# A minibinder against the strand and helix surface of MA_4269

The target was MA_4269, a UPF0215 protein from Methanosarcina acetivorans. Its binding site spanned a stretch of β-strand, a neighbouring helix and the adjoining loops.

Target sequence: MDLDFHIKPEIRVLGIDDSALLNEKVMIVGTVFRGGDWMDGVLRSEITRDGLDATEVISTMIKNSRHYAQLRIVMLDGVTYGGFNVVDIEELYRETGLPVIVVMRAYPDFEKIRAALRHFSDGELRWEIIKKAGKIEKLVTEKNGTPIYIQKAGIGLKSAEKIVRLTSIRSNIPEPLRVAHLIATGIIFGESRGRA

Starting binder, 82 residues: SLKDKFYAKSYDYRGFIVNQFIIPGGSVLLFIILKDGSIPIVLYRVEEDDSLSFVDIDGENDELSDEELKKLAEEFLKEVLQ

All structures and binding outcomes described here were computed, and none was measured. Each mutant was made from the working design, meaning the best binder up to that point, and its mutations were carried forward only if predicted affinity rose.

## The first strand and the edge near target Trp38

The first mutant combined Ser10 to Ala, Tyr11 to Phe and Arg45 to His. Binder Ser10 had grazed target Glu191, Tyr11 had no lasting contact, and Arg45 had lain against target Trp38, paired with Asp40 but close to Arg34. Predicted affinity rose sharply, and all three mutations were kept. His45 retained the tryptophan contact without the salt bridge, while binder Asp58 gained a hydrogen bond to the backbone of target Val42. Relief of repulsion between the arginines may have contributed, but no mutation was tested alone.

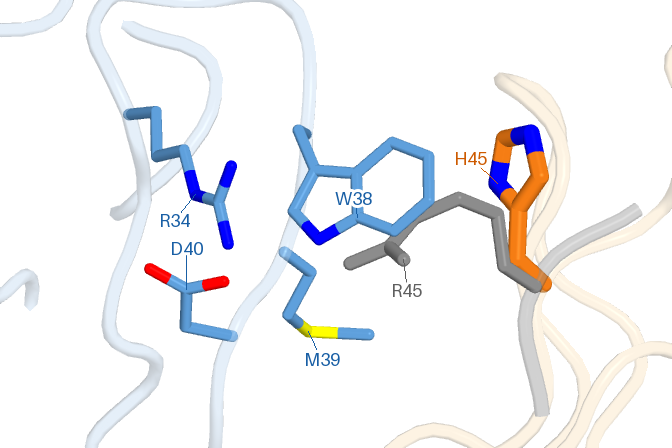
Arg45 to His beside target Arg34, Trp38, Met39 and Asp40, with the old side chain gray, the new one orange and target residues blue. Only one of the repeated predictions is pictured each time, with dashes for its possible hydrogen bonds; some don't hold up in repeat predictions, and the text doesn't count them.

Ala8 to Met lengthened a first-strand side chain that rested on target Gly186. This was expected to hurt. Methionine still touched the glycine and its strand gained contacts with target Gly194, but hydrogen bonds from binder Pro24 to target Arg178 and binder Asp58 to target Val42 disappeared. The added bulk may have disturbed how the sheet sat.

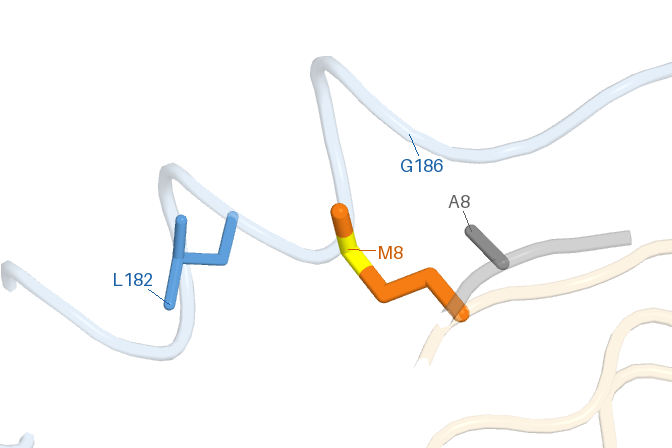
Ala8 to Met near target Leu182 and Gly186.

## The central sheet and the loop at target Arg44

Leu29 to Phe, Ile39 to Tyr and Leu43 to Phe came together. Binder Leu29 had touched target Met39, Val42 and Ile183; binder Ile39, target Arg44; and binder Leu43, target Met39 and Asp40. Predicted affinity fell steeply, and the binder could not be placed reliably. Three added rings probably crowded the interface, though the blame could not be divided.

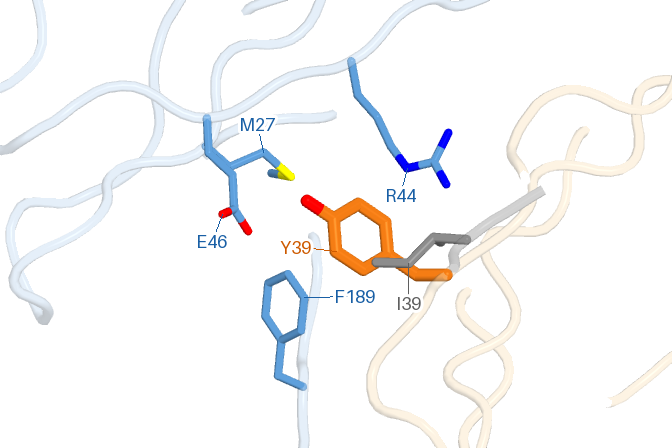
Ile39 to Tyr among target Met27, Arg44, Glu46 and Phe189.

Ile39 to Glu put a negative charge on the loop residue lying against target Arg44. The mutation was expected to hurt badly. Glutamate did form a salt bridge with the arginine, but the binder shifted and its Asp58 lost the hydrogen bond to target Val42. The charge pair apparently could not replace isoleucine's nonpolar packing.

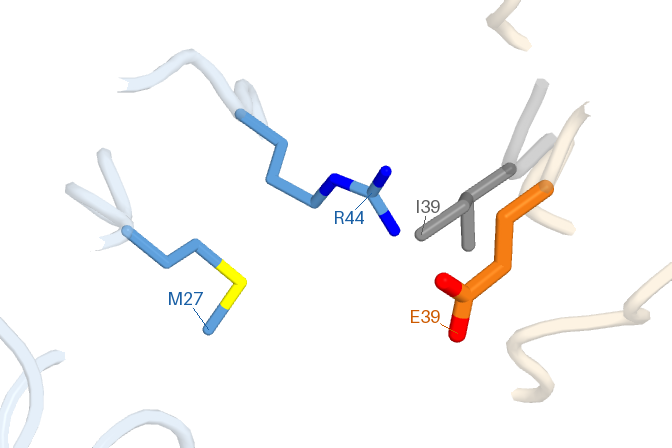
Ile39 to Glu beside target Met27 and Arg44.

Phe31 to Tyr added a hydroxyl to a third-strand ring that touched target Ile183 and Ile187. A large fall in predicted affinity followed, with no dependable model of the complex. That hydrophobic patch probably offered the hydroxyl neither room nor a hydrogen-bonding partner.

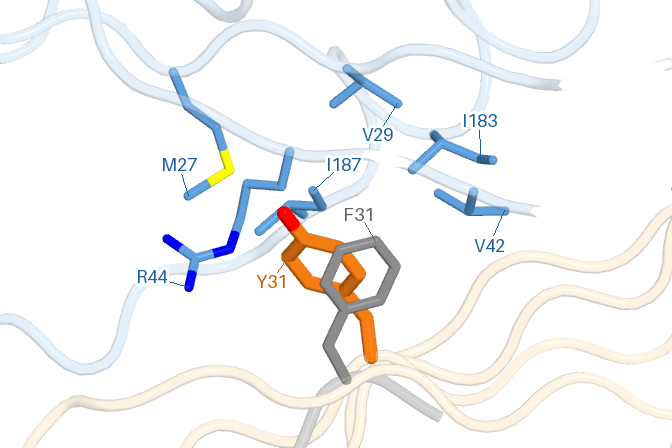
Phe31 to Tyr with target Val42, Arg44, Ile183 and Ile187 among its neighbours.

Another mutant joined Phe21 to Ala, Phe31 to Met and Ile39 to Val. Binder Phe21, on the second strand, had covered target Ile183, Gly186 and Ile187, binder Phe31 had shared both isoleucines, and binder Ile39 had met target Arg44. Predicted affinity fell far below that of the working design, and no convincing binding mode emerged. Lost hydrophobic surface was a plausible cause, without implicating any one mutation.

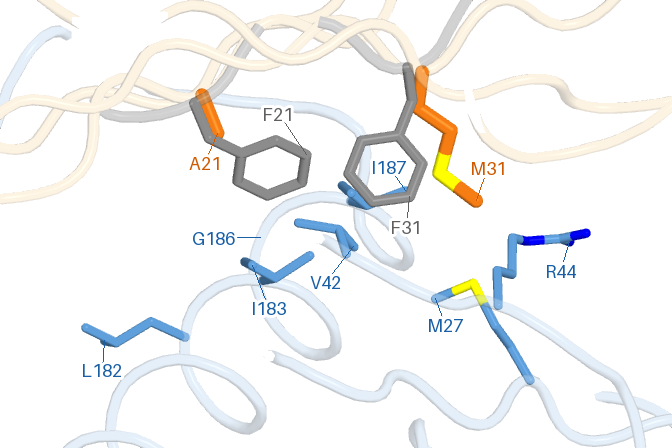
Phe31 to Met and Phe21 to Ala near target Val42, Ile183, Gly186 and Ile187.

## The sheet over target Asp40 and Val42

Ile41 to Thr placed a smaller, more polar residue where the fourth strand met target Val42. Predicted affinity was essentially unchanged, so isoleucine stayed. Threonine only brushed the valine, and binder Pro24 and Asp58 lost their hydrogen bonds. New contacts between the binder's first strand and target Gly194 and Ala196 may have compensated.

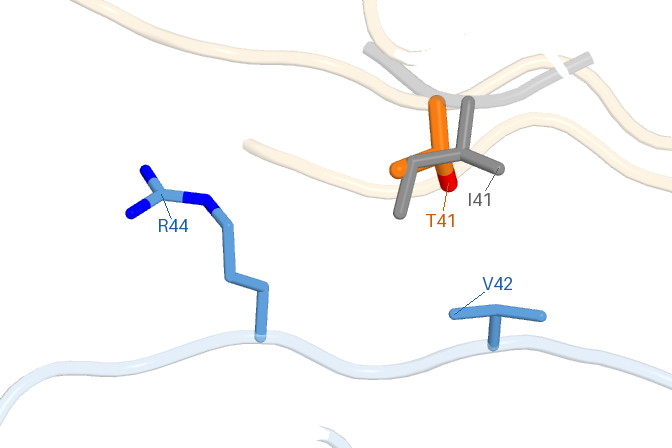
Ile41 to Thr next to target Val42 and Arg44.

Phe31 to Ile exchanged the ring on target Ile183 and Ile187 for a branched aliphatic group. This was expected to help, and it entered the working design. Ile31 kept only the Ile187 contact, while binder Ile23, Leu43 and Val55 picked up target Ile183, Gly41 and Asp40, respectively. A smaller nonpolar residue seemingly let the sheet settle, outweighing the loss of hydrogen bonds from binder Pro24 and Asp58.

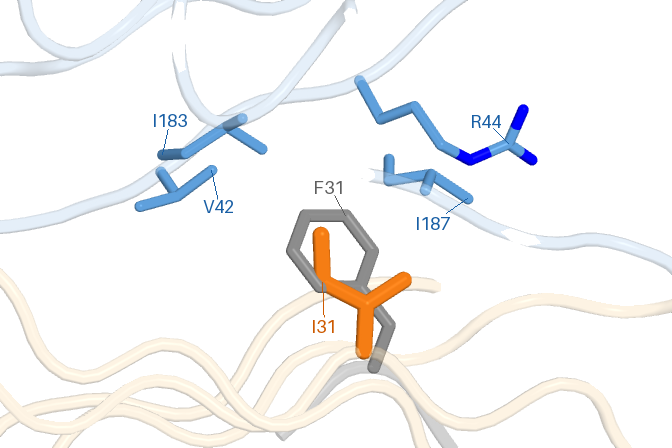
Phe31 to Ile among target Val42, Arg44, Ile183 and Ile187.

Val55 to Asn introduced an amide on the fifth strand, where valine now leaned on target Asp40. Predicted affinity fell. Asparagine hardly reached the aspartate, although binder His45 gained a hydrogen bond to target Trp38 and binder Ile17 met target Arg193. Looser local packing and asparagine's lower preference for strands could both have mattered.

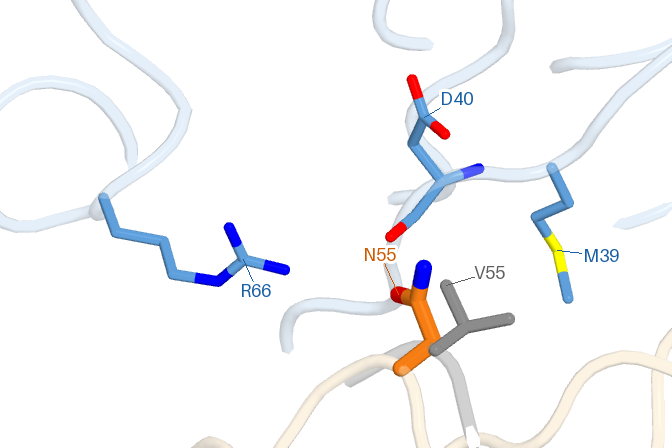
Val55 to Asn near target Met39, Asp40 and Arg66.

Leu29 to Val shortened a third-strand residue then touching target Val42 and Ile183. Predicted affinity rose, and the mutation was carried forward. The new valine contacted only Val42, and binder Ile23 also let go of target Ile183. The contacts did not explain the gain; perhaps valine simply suited the strand better.

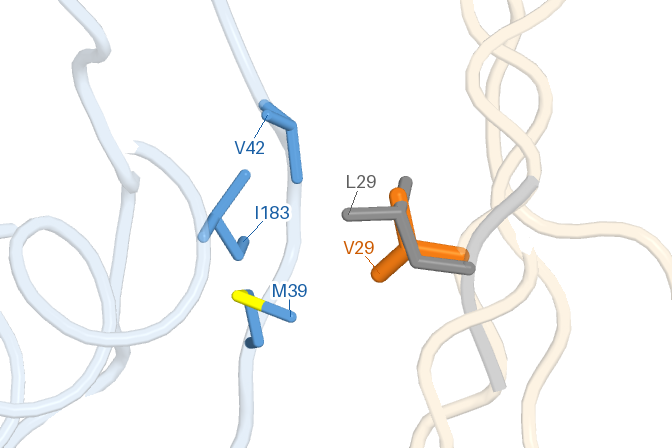
Leu29 to Val facing target Met39, Val42 and Ile183.

Ile41 to Leu moved the branch point of the side chain on target Val42. The swap was expected to hurt greatly. Leucine still touched the valine, binder Asp12 gained a salt bridge to target Arg193, and binder Pro24 reached target Arg170, so the contacts gave no clear cause. Since threonine had been tolerated, branching at the β-carbon may have been important.

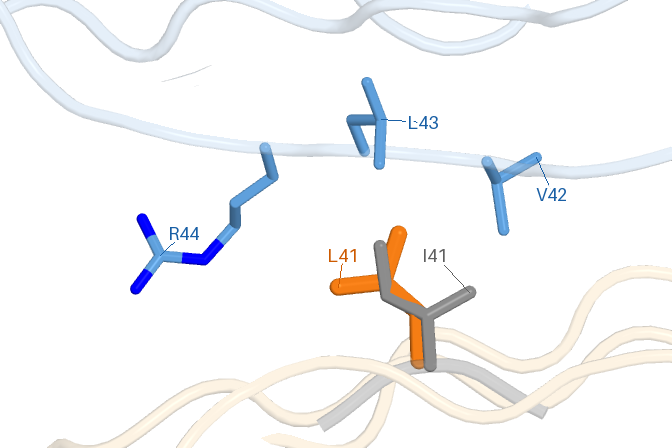
Ile41 to Leu beside target Val42, Leu43 and Arg44.

## The binder's second and fourth strands

Phe21 to Leu replaced the ring spanning target Ile183, Gly186 and Ile187. Predicted affinity fell sharply. Leucine reached only Ile183, and the binder moved. Binder Ala10 and Asn19 lost their hold on the target's Ile187–Ile188 segment, while new contacts formed around target Ile183 and Gly186. A flat ring probably filled the space over the glycine in a way leucine could not.

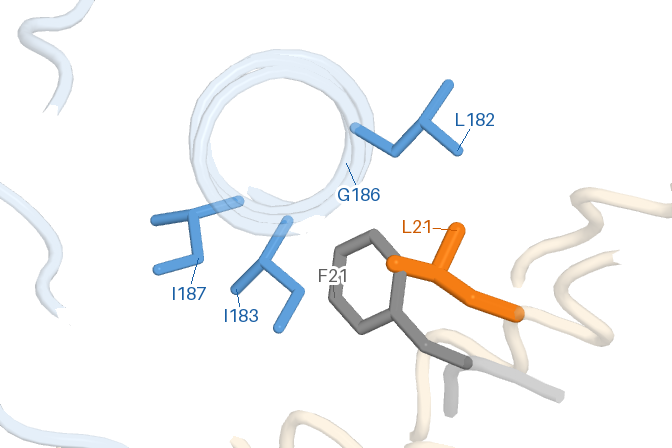
Phe21 to Leu against target Leu182, Ile183, Gly186 and Ile187.

Ile41 to Phe brought an aromatic group to the contact with target Val42. The result was a fall in predicted affinity. The ring touched target Met27, Val29 and Arg44 as well as Val42, and binder Pro24 met target Arg170. That wider reach may have partly offset the loss of β-branching, which would explain why phenylalanine fared less badly than leucine.

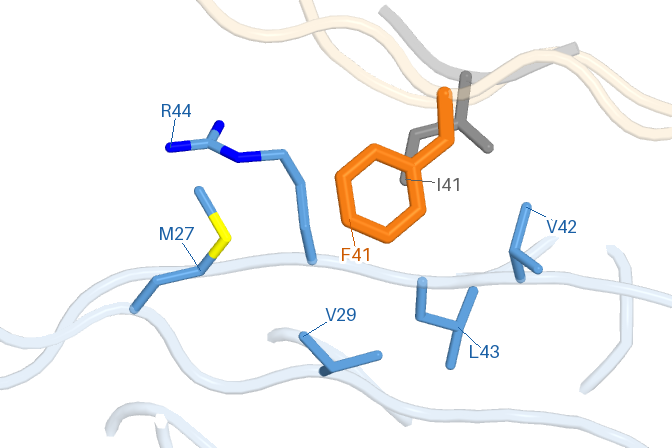
Ile41 to Phe among target Met27, Val29, Val42, Leu43 and Arg44.

Gln20 to Ala trimmed a second-strand residue with no persistent target contact. It was expected to help, and the mutant became the working design. Alanine made no such contact either, but binder Lys3 gained a backbone hydrogen bond and Asp4 a salt bridge, both to target Arg170. Binder Ile23 reached target Met39, while binder Ile39 left target Phe189. The effect was presumably indirect, through the binder's own conformation.

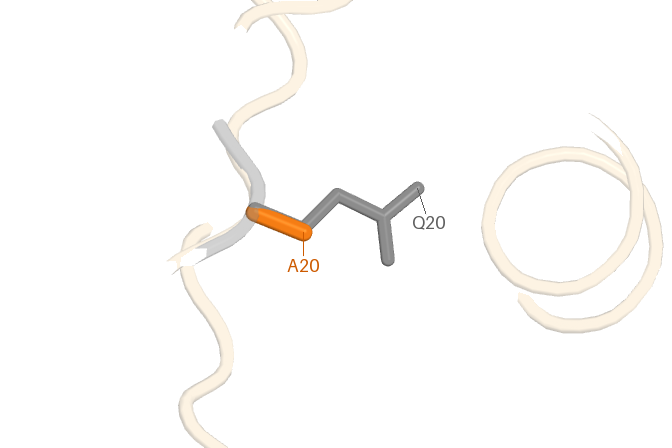
Gln20 to Ala, with no target residue near enough to show.

## The rim beside target Leu43 and Arg44

Ile39 to Ser put a small hydroxyl-bearing residue where isoleucine lay on target Arg44. Predicted affinity fell a long way, even though serine kept the contact and added a hydrogen bond to the arginine. As with glutamate, a polar interaction seemed a poor substitute for hydrophobic bulk.

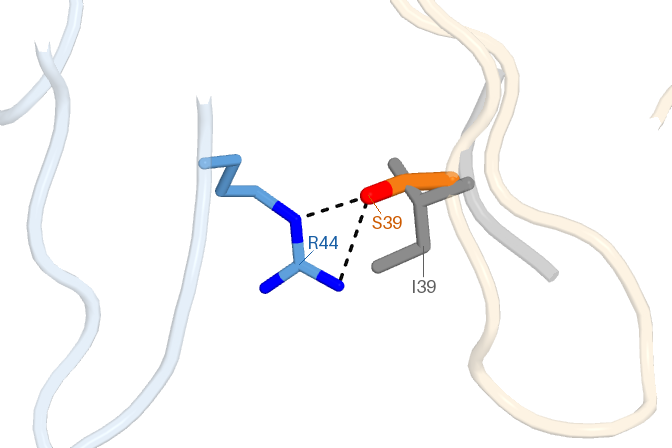
Ile39 to Ser beside target Arg44.

Asp58 to Ile removed a charge from the fifth strand, where aspartate rested on target Leu43. This was expected to hurt severely. Isoleucine merely grazed target Val42 and Leu43, and binder Val55 parted from target Asp40, suggesting that this edge of the sheet had loosened.

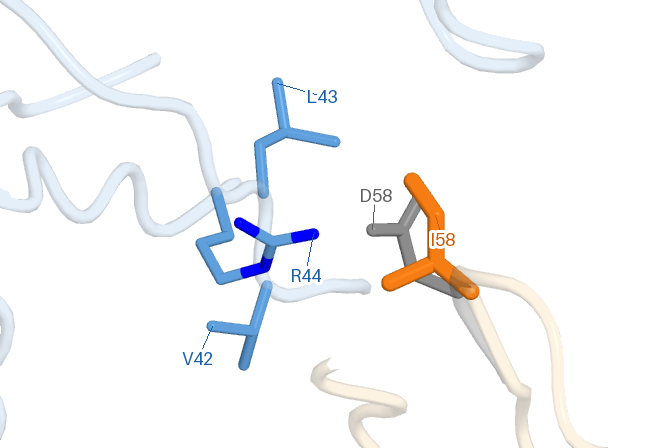
Asp58 to Ile near target Val42, Leu43 and Arg44.

## The whole interface

The best design carried Ser10 to Ala, Tyr11 to Phe, Gln20 to Ala, Leu29 to Val, Phe31 to Ile and Arg45 to His. Its predicted affinity was far above that of the starting binder, and its interface was modelled with confidence.

Final sequence: SLKDKFYAKAFDYRGFIVNAFIIPGGSVVLIIILKDGSIPIVLYHVEEDDSLSFVDIDGENDELSDEELKKLAEEFLKEVLQ

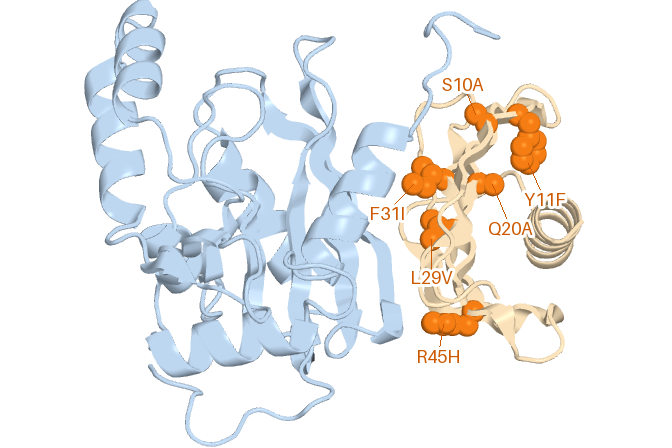
The final complex, with the target pale blue, the binder pale orange and side chains that differ from the start as orange spheres.

The predictions favored a closely fitted hydrophobic sheet. On the binder, that meant an aromatic Phe21 over target Ile183, Gly186 and Ile187, a compact Val29 on target Val42, and an aliphatic Ile31 on target Ile187. Binder position 41 did best with a β-branched residue on target Val42, and position 39 with isoleucine against target Arg44.

Around that core, the favored design kept binder Val55 on target Asp40 and binder Asp58 on target Leu43. Binder His45 lay on target Trp38, and binder Asp4 and Asp56 paired with target Arg170 and Arg66, although these three positions were never tested singly.

The predictions argued against losing the binder's ring at 21, adding bulk at 8, placing polar groups at 31, 39 or 55, using leucine or phenylalanine at 41, and putting isoleucine at 58. They appeared to reward side-chain shape more reliably than an extra contact, hydrogen bond or salt bridge.